The target is a DUF1844 domain-containing protein from Rhodopirellula bahusiensis.

Target sequence: MEQIEEMGSKITTAFASGKPNDAHGELHEIGHLIECLPELAKKADLSSEQQDTVSEATEALMNAFGELDNTLHGGEEVDVDIVFEKISTQLKTLQPML

Starting antibody Fv, numbered sequentially along each chain: VH: QVQLQESGPGLVKPSETLSLTCTVSGGSLTSSLWSWGWIRQPPGKGLEWIGSINYKGITYYNPSLKSRVTISVDTSKNQFSLKMNSMTAADTAVYYCAREIKLYILLIPGTYTLAIDYWGQGTLVTVSS VL: QSALTQPPSVSGAPGQRVAISCTGSSALTGNLFIVHWYQQLPRTAPKLLIYGNSQRASGVPDRFSGSQSGTSASLVITGLQPEDEADYFCQSYDNSLNTIVFGTGTKVTVL

Predicted structure:
Amino acid sequence: MEQIEEMGSKITTAFASGKPNDAHGELHEIGHLIECLPELAKKADLSSEQQDTVSEATEALMNAFGELDNTLHGGEEVDVDIVFEKISTQLKTLQPML
Amino acid sequence: QVQLQESGPGLVKPSETLSLTCTVSGGSLTSSLWSWGWIRQPPGKGLEWIGSINYKGITYYNPSLKSRVTISVDTSKNQFSLKMNSMTAADTAVYYCAREIKLYILLIPGTYTLAIDYWGQGTLVTVSS
Amino acid sequence: QSALTQPPSVSGAPGQRVAISCTGSSALTGNLFIVHWYQQLPRTAPKLLIYGNSQRASGVPDRFSGSQSGTSASLVITGLQPEDEADYFCQSYDNSLNTIVFGTGTKVTVL
Repeated sequence: MEQIEEMGSKITTAFASGKPNDAHGELHEIGHLIECLPELAKKADLSSEQQDTVSEATEALMNAFGELDNTLHGGEEVDVDIVFEKISTQLKTLQPML
Repeated sequence: QVQLQESGPGLVKPSETLSLTCTVSGGSLTSSLWSWGWIRQPPGKGLEWIGSINYKGITYYNPSLKSRVTISVDTSKNQFSLKMNSMTAADTAVYYCAREIKLYILLIPGTYTLAIDYWGQGTLVTVSS
Repeated sequence: QSALTQPPSVSGAPGQRVAISCTGSSALTGNLFIVHWYQQLPRTAPKLLIYGNSQRASGVPDRFSGSQSGTSASLVITGLQPEDEADYFCQSYDNSLNTIVFGTGTKVTVL
């Protein structure tokens, strides 16, 4: 969670300053960290319900970070306030489980 | 490169209304991550935030000044403006326009701070008869 | 009343370390206390120096650093240079009032 928080701060700052390309490396790196969460939940012996919650939150996070990454590659414009709120909501869901 | 430039009169008579405009160049006003603010500094003194406006016209004001301040935005001209009524000698200051950026705290939903990443050059406004 | 209090002045010789405190009222610091720092060289507009307590703005030398703990934040300048002589302001955002709050300001003098 600490690494995700640090990378998240760099991403929010890059977008808010109008320099979203500064966060390109962080967007890719954070995606790799998040993809690992379902296996970590399994190795931590979380319940089946808790593992489903982790998998659903992980998918939502990957989609939200993907929306941000798409804006860097000429993709669809998004309302970054909404995307950051989606990210925050999912990170709050994950925080007690990890 | 975003640049902000204040314009307006440098001299205002007591009891009259100050009117300043900030022109933004090198970028647009339109992002939900930005608000556009006015800050003043009496000579040799500290900084006082006056108020802010976002591109949708939503305003926030310093409570100590709110009764005599109006901030407006004109996105078609890439400008935002300050009007301050009932000027007195105590209002003599350098007035800055600024871009305020919203920095979300991702581990706390719905929570952000505001920082100022671009400042105008400042314009001195003297209140004198 | 919400306020951010700074010492009026600090001084140091070239090469030394100076620290500037920024202390917030309990109302401002109760839940979320994040501090930004601005450098104002003589007769110029302020410029962003540190944001988010500890992140340096683009082009700011790493001899400038920031931290926050409890009700206080600190700006530290190591290896003090003559060009660091300026006014320094902390700033925070009051989420309950939706207001920007500036500190009282600190003049740094290089001896």

All structures and binding outcomes here are computed rather than measured.

## Round 1

The first substitutions are heavy-chain Ile101→Pro/Leu103→Glu/Leu106→His, all in CDR-H3. Ile101 rests against target Ala16 and Leu103 against Thr13, while Leu106 contacts Gly8, Thr12, Phe84 and Ile87 and hydrogen-bonds to Ser88 through its backbone.

Computed binding goes down sharply, and the starting design remains the parent. No reliable pose emerges. Proline may distort the loop, and polar side chains may suit these largely nonpolar contacts poorly.

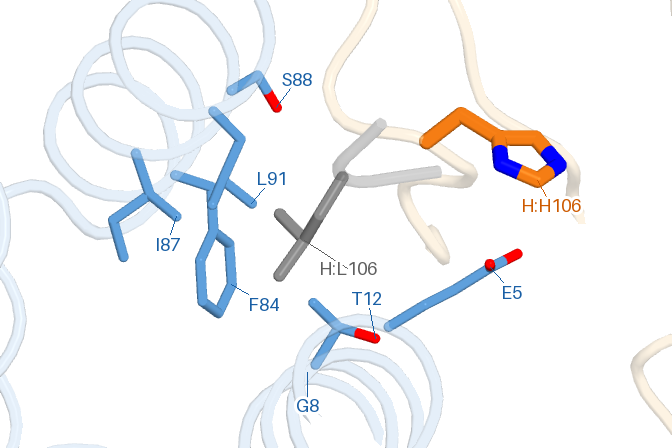
Heavy-chain Leu106→His overlaid on the parent's pose near target Gly8, Thr12, Phe84 and Ile87, with the old side chain gray, the new one orange and target residues blue. In every panel, a dashed line is a polar contact in that particular model; some don't hold up in repeat predictions, and the text doesn't count them.

## Round 2

Heavy-chain Lys102→Ser/Leu106→Glu/Leu107→Phe/Asp117→Tyr again changes Leu106. Lys102 forms a salt bridge with target Asp81, Leu107 lies against Glu5 and Leu91, and Asp117 grazes Ser17.

The combination is computed to be strongly unfavorable and is discarded. Its placement is uncertain, but losing a charge pair while bringing a carboxylate to a hydrophobic patch is plausibly costly.

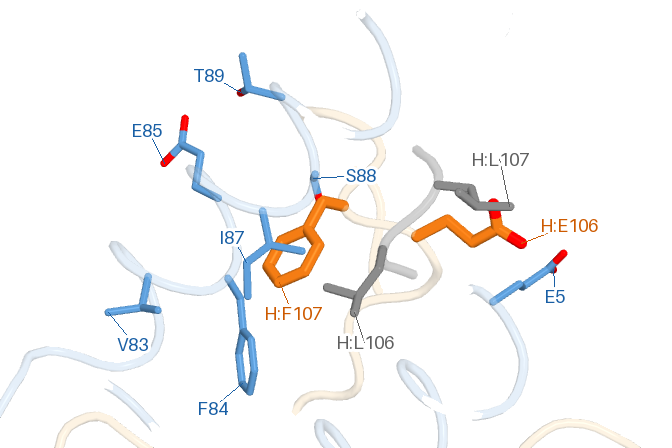
Heavy-chain Leu106→Glu/Leu107→Phe overlaid on the parent's pose near target Glu5, Phe84 and Ile87.

## Round 3

Next comes heavy-chain Ser32→His/Leu107→His/Pro109→Ser. Ser32, in CDR-H1, hydrogen-bonds to target Asp79 and Asp81. Leu107 touches Glu5 and Leu91, and Pro109 touches Ser88 and Lys92.

Predicted affinity decreases greatly, so the parent stays. Without a dependable pose the cause is unresolved: histidine may crowd the serine's site, or removing proline may loosen the loop.

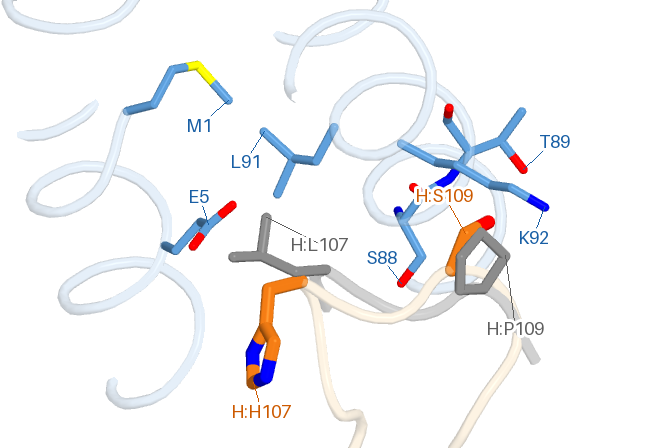
Heavy-chain Leu107→His/Pro109→Ser near target Glu5, Ser88, Leu91 and Lys92.

## Round 4

Heavy-chain Arg99→Pro/Leu106→Gln/Pro109→Ile replaces an arginine that hydrogen-bonds to the backbone of target Ser17, along with the leucine and proline flanking Ser88.

Predicted binding is greatly reduced, and none is kept. The model cannot place this variant convincingly. Proline cannot donate arginine's hydrogen bond, and adding one proline while removing another could reshape CDR-H3.

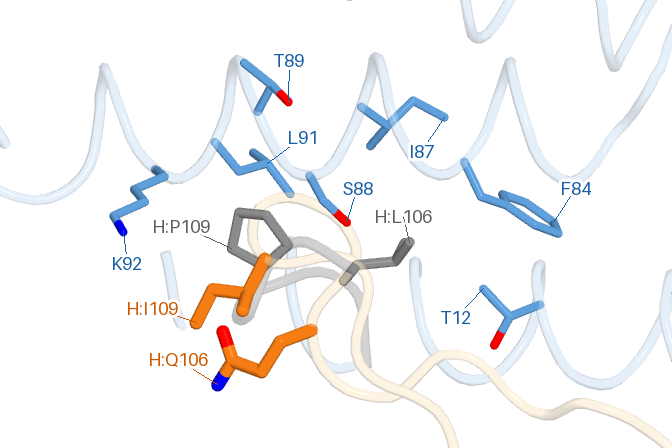
Heavy-chain Leu106→Gln/Pro109→Ile overlaid on the parent's pose near target Phe84, Ser88 and Lys92.

## Round 5

Heavy-chain Ser32→Asn/Leu106→Val alters the serine bonded to target Asp79 and Asp81 and the leucine contacting Gly8, Thr12, Phe84 and Ile87.

Computed binding goes far down, leaving the parent in place. No trustworthy pose is found. Both substitutions preserve general chemical character, which suggests that size and shape matter at one or both sites.

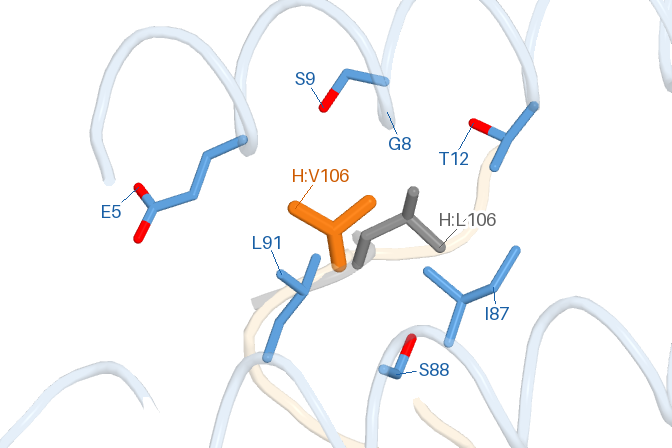
Heavy-chain Leu106→Val near target Gly8, Thr12 and Ile87.

## Round 6

In heavy-chain Lys102→Ile/Asp117→Glu, the original lysine pairs with target Asp81 and the aspartate only brushes Ser17.

Predicted affinity decreases steeply, and the pair is dropped. The binding geometry is unresolved. Since position 117 keeps its charge, the likelier cause is isoleucine's inability to form the salt bridge.

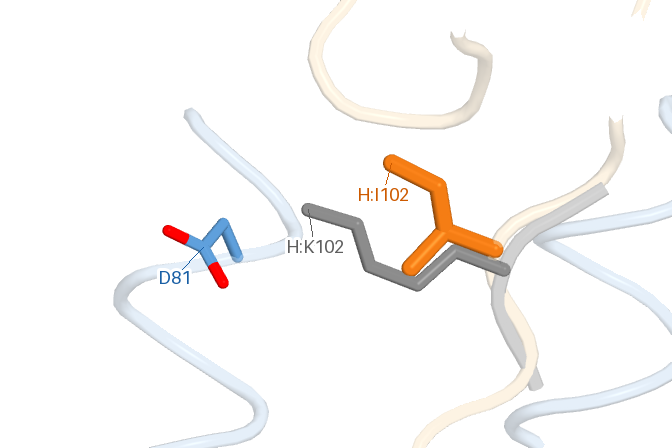
Heavy-chain Lys102→Ile beside target Asp81.

## Round 7

Heavy-chain Ser31→Tyr/Lys56→Arg changes one residue each in CDR-H1 and CDR-H2. Neither original touches the target consistently.

Predicted binding is greatly improved, and this variant becomes the parent. Tyr31 lies against target Phe15 and hydrogen-bonds to its backbone, while Arg56 forms a salt bridge with Asp79. Heavy-chain Ser32 adds bonds to the backbones of target Val80 and Asp81, although CDR-H3 loses some packing. An aromatic ring at a hydrophobic edge and a cation beside an acid could both contribute.

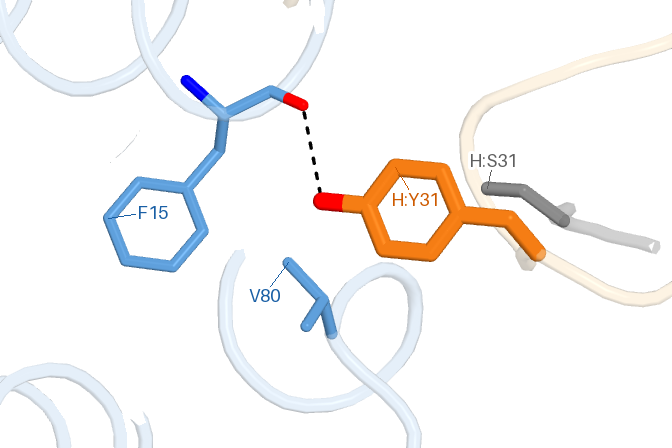
Heavy-chain Ser31→Tyr beside target Phe15 and Val80.

## Round 8

Heavy-chain Arg99→His/Ile101→Val/Leu106→His is combined with light-chain Tyr51→Phe. In the parent, Arg99 bonds to the backbone of target Ser17, Ile101 touches Ala16, and Tyr51 touches Thr13. Leu106 contacts Gly8, Thr12, Ile87 and Leu91, with its backbone bonded to Ser88.

Computed binding goes down, and the parent stands. Val101 and Phe51 preserve their packing, but His99 has no stable partner and His106 only skims target Glu5 and Ser9. The two histidines are therefore the likelier liabilities.

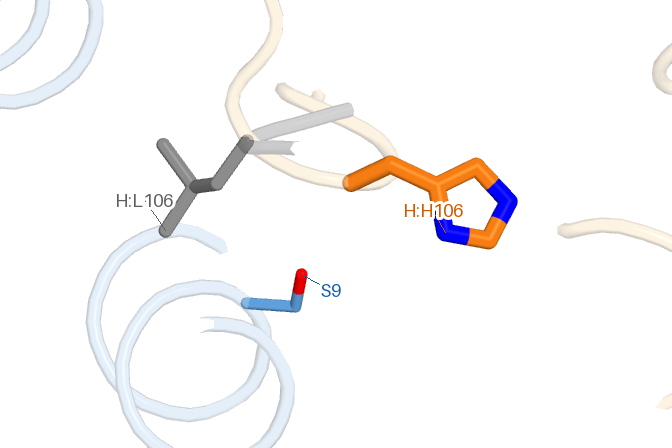
Heavy-chain Leu106→His near target Ser9, with the parent overlaid on the variant's pose.

## Round 9

Heavy-chain Tyr31→Asn/Trp34→Gln/Arg56→Lys replaces the tyrosine on target Phe15, a tryptophan hydrogen-bonded to the backbone of Ala16, and the arginine paired with Asp79.

The set is computed to be unfavorable and is not retained. Asn31 and Gln34 keep the backbone bonds, and Lys56 keeps the salt bridge, but packing against target Phe15 is lost at position 31, along with a few contacts elsewhere. The aromatic rings may supply something that hydrogen bonds alone cannot.

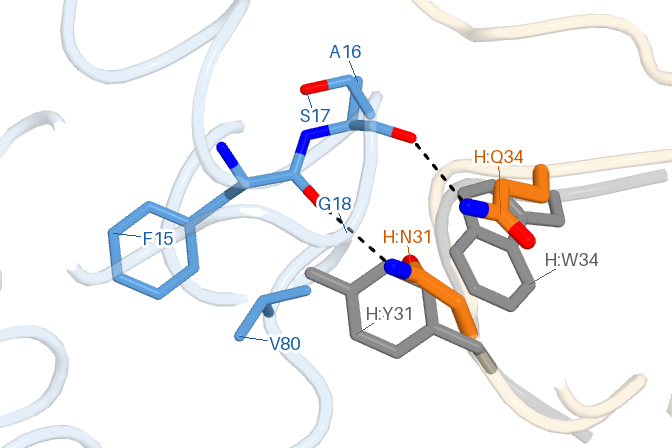
Heavy-chain Tyr31→Asn/Trp34→Gln near target Phe15, Ala16 and Val80.

## Round 10

The substitutions are heavy-chain Ser32→Tyr/Lys102→Met/Leu103→His/Tyr104→Asn. Ser32 bonds to target Asp79, Val80 and Asp81, and Lys102 pairs with Asp81. Leu103 lightly touches Thr12, Thr13 and Ala16. Tyr104 hydrogen-bonds to Asp81 and Glu85 and packs against both and Phe84.

Predicted affinity decreases drastically, and the parent is kept. No credible pose results, perhaps because several partners of target Asp81 change at once.

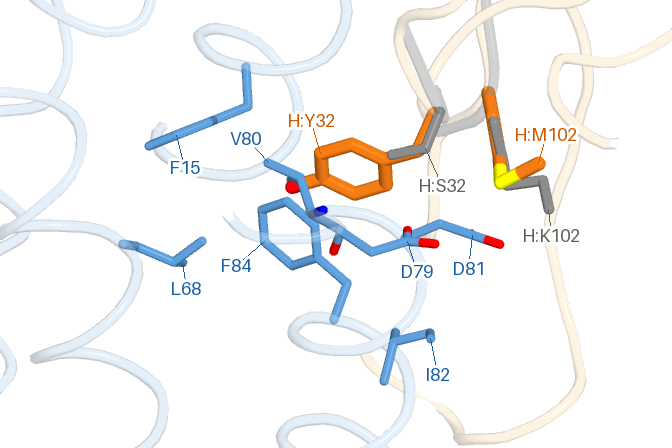
Heavy-chain Ser32→Tyr/Lys102→Met overlaid on the parent's pose near target Asp79, Val80 and Asp81.

## Round 11

Heavy-chain Lys102→His/Tyr104→Asn concerns just the lysine paired with target Asp81 and the tyrosine spanning Asp81, Phe84 and Glu85.

Predicted binding is reduced, so neither carries forward. Asn104 still bonds to target Asp81 and touches Phe84, but loses Glu85. His102 merely brushes Ala16. Shorter than lysine and usually neutral, histidine is probably a poor partner for the acid.

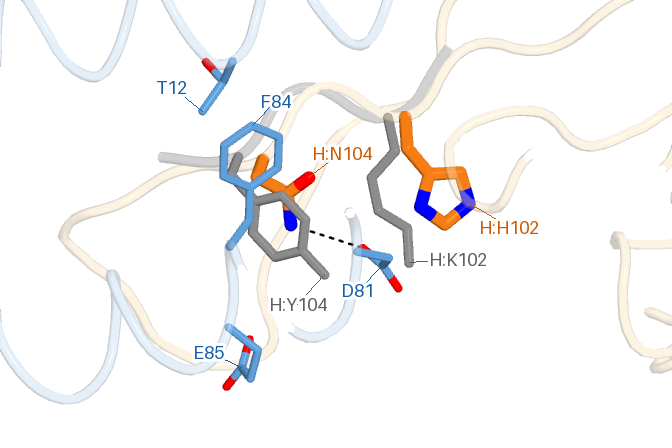
Heavy-chain Lys102→His/Tyr104→Asn near target Asp81, Phe84 and Glu85.

## Round 12

Heavy-chain Ser32→Lys/Leu107→Ile/Asp117→Tyr changes the serine bonded to target residues 79–81, the leucine against Glu5 and Leu91, and the aspartate near Ser17.

Computed binding goes down heavily, and the variant is set aside with its pose undetermined. Lysine complements the nearby acids in charge, but may be too long for serine's niche.

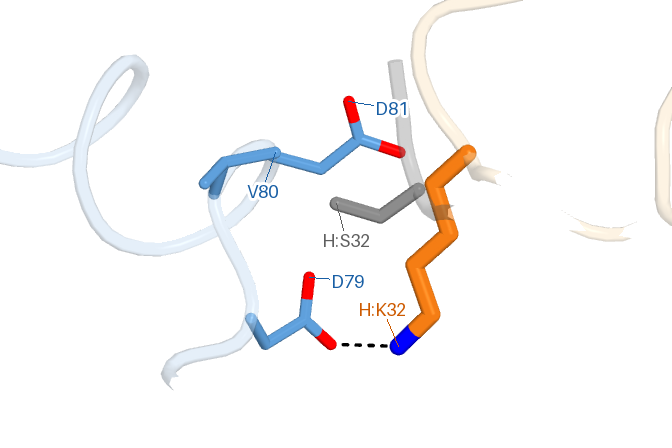
Heavy-chain Ser32→Lys near target Asp79, Val80 and Asp81.

## Round 13

Heavy-chain Ile105→Val/Leu107→His/Ile108→Ala alters the tip of CDR-H3. Both isoleucines graze target Ser88, and Leu107 contacts Glu5 and Leu91.

Predicted affinity increases, making this the new parent. Val105 and Ala108 have no persistent contacts, while the His107 backbone hydrogen-bonds to target Gln95. Heavy-chain Pro109 gains packing against target Leu91 and Gln95, and Tyr31 against Val80, as Leu106 loses Ile87 and Ser88 and Tyr104 its bond to Glu85. The loop seems to resettle along the helix. His107 also appeared in round 3, so any benefit from it likely depends on context.

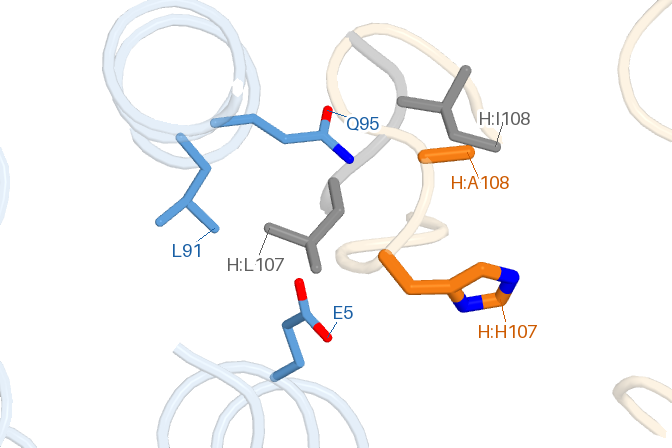
Heavy-chain Leu107→His/Ile108→Ala near target Glu5, Leu91 and Gln95.

## Round 14

Heavy-chain Ile116→Leu accompanies light-chain Asn31→Ala/Ile34→Val/Asn95→Gln. None of the original residues has a lasting target contact.

The combination is computed to be favorable and becomes the parent. The new residues make no lasting contact either, so the interface does not explain the gain.

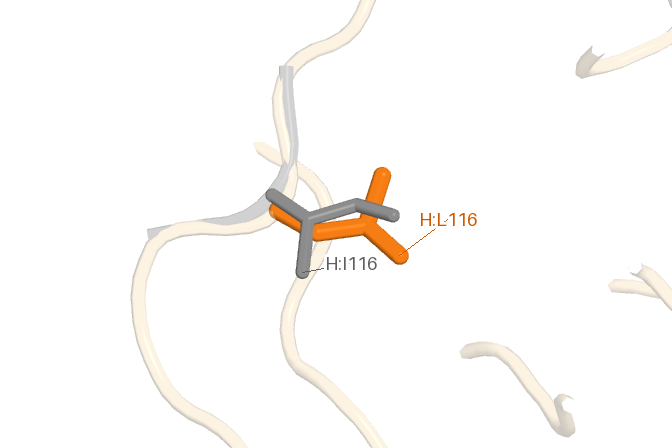
Heavy-chain Ile116→Leu, with no target residue close enough to draw.

## Round 15

Heavy-chain Tyr55→Phe/Lys102→Ile/Tyr104→Arg replaces residues facing the target's acids. Tyr55 packs against and hydrogen-bonds to Asp79, Lys102 pairs with Asp81, and Tyr104 bonds to Asp81 while touching Phe84 and Glu85.

Predicted binding is severely reduced, and the parent remains. No pose is well supported. Phenylalanine lacks the hydroxyl, isoleucine lacks the charge, and arginine may not reproduce tyrosine's packing.

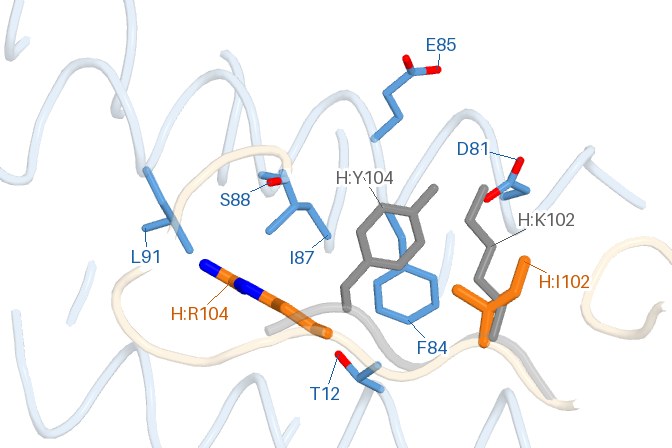
Heavy-chain Lys102→Ile/Tyr104→Arg overlaid on the parent's pose near target Asp81, Phe84 and Glu85.

## Round 16

Heavy-chain Trp34→Gln/His107→Leu is joined by light-chain Gly30→Ala. Trp34 bonds to the backbone of target Ala16, the His107 backbone bonds to Gln95, and Gly30 has no regular contact.

Predicted affinity decreases markedly, and the set is rejected. Gln34 keeps its bond, while Leu107 returns to target Glu5 and Leu91, giving up Gln95. Despite some gains in CDR-H3, heavy-chain Ser32 loses its bonds to target residues 79–81. That loss may explain the large drop, though it cannot be traced to one substitution.

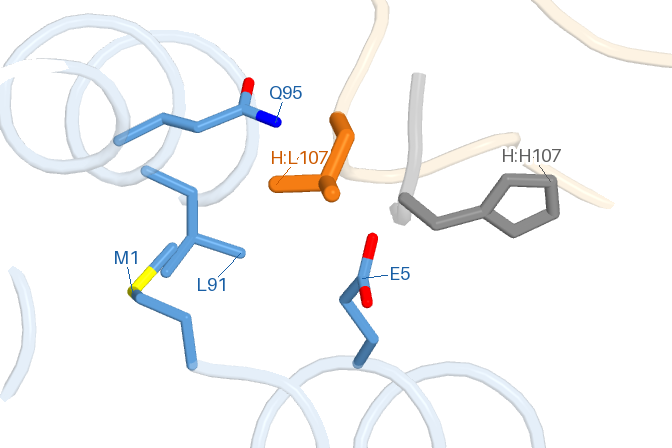
Heavy-chain His107→Leu near target Glu5, Leu91 and Gln95.

## What the predictions favor

The best design comes from round 14, with predicted binding greatly improved over the start and a confidently modelled interface. It carries heavy-chain Ser31→Tyr/Lys56→Arg/Ile105→Val/Leu107→His/Ile108→Ala/Ile116→Leu and light-chain Asn31→Ala/Ile34→Val/Asn95→Gln.

Final sequence: VH: QVQLQESGPGLVKPSETLSLTCTVSGGSLTYSLWSWGWIRQPPGKGLEWIGSINYRGITYYNPSLKSRVTISVDTSKNQFSLKMNSMTAADTAVYYCAREIKLYVLHAPGTYTLALDYWGQGTLVTVSS VL: QSALTQPPSVSGAPGQRVAISCTGSSALTGALFVVHWYQQLPRTAPKLLIYGNSQRASGVPDRFSGSQSGTSASLVITGLQPEDEADYFCQSYDQSLNTIVFGTGTKVTVL

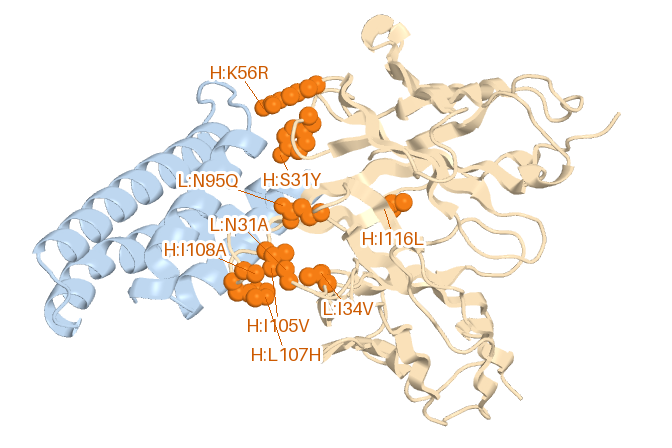
The final complex, with the target pale blue, the binder pale orange and side chains that differ from the start as orange spheres.

Around target Asp79 and Asp81, the predictions favor hydroxyls and positive charge: heavy-chain Ser32, Tyr55, Lys102 and Tyr104. Arg56 is retained, but its salt bridge is absent from the final model. Target Phe15, Ala16, Val80 and Phe84 call for aromatic and aliphatic side chains, supplied by heavy-chain Tyr31, Leu33, Ile101 and Tyr104, with Tyr31 and Trp34 also bonding to the target backbone. Light-chain Tyr51 covers target Thr13.

At the CDR-H3 tip, the favored arrangement has Leu106 against target Gly8 and Leu91, Pro109 against Leu91, Lys92 and Gln95, and backbone bonds from His107 to Gln95 and Gly110 to Ser88.

Because substitutions were always tested in groups, individual preferences remain inferences. The predictions argue against enlarging heavy-chain Ser32, removing the charge of Lys102, shortening Leu106 or making it polar, and giving up Pro109 or the aromatic rings at positions 31, 34 and 104.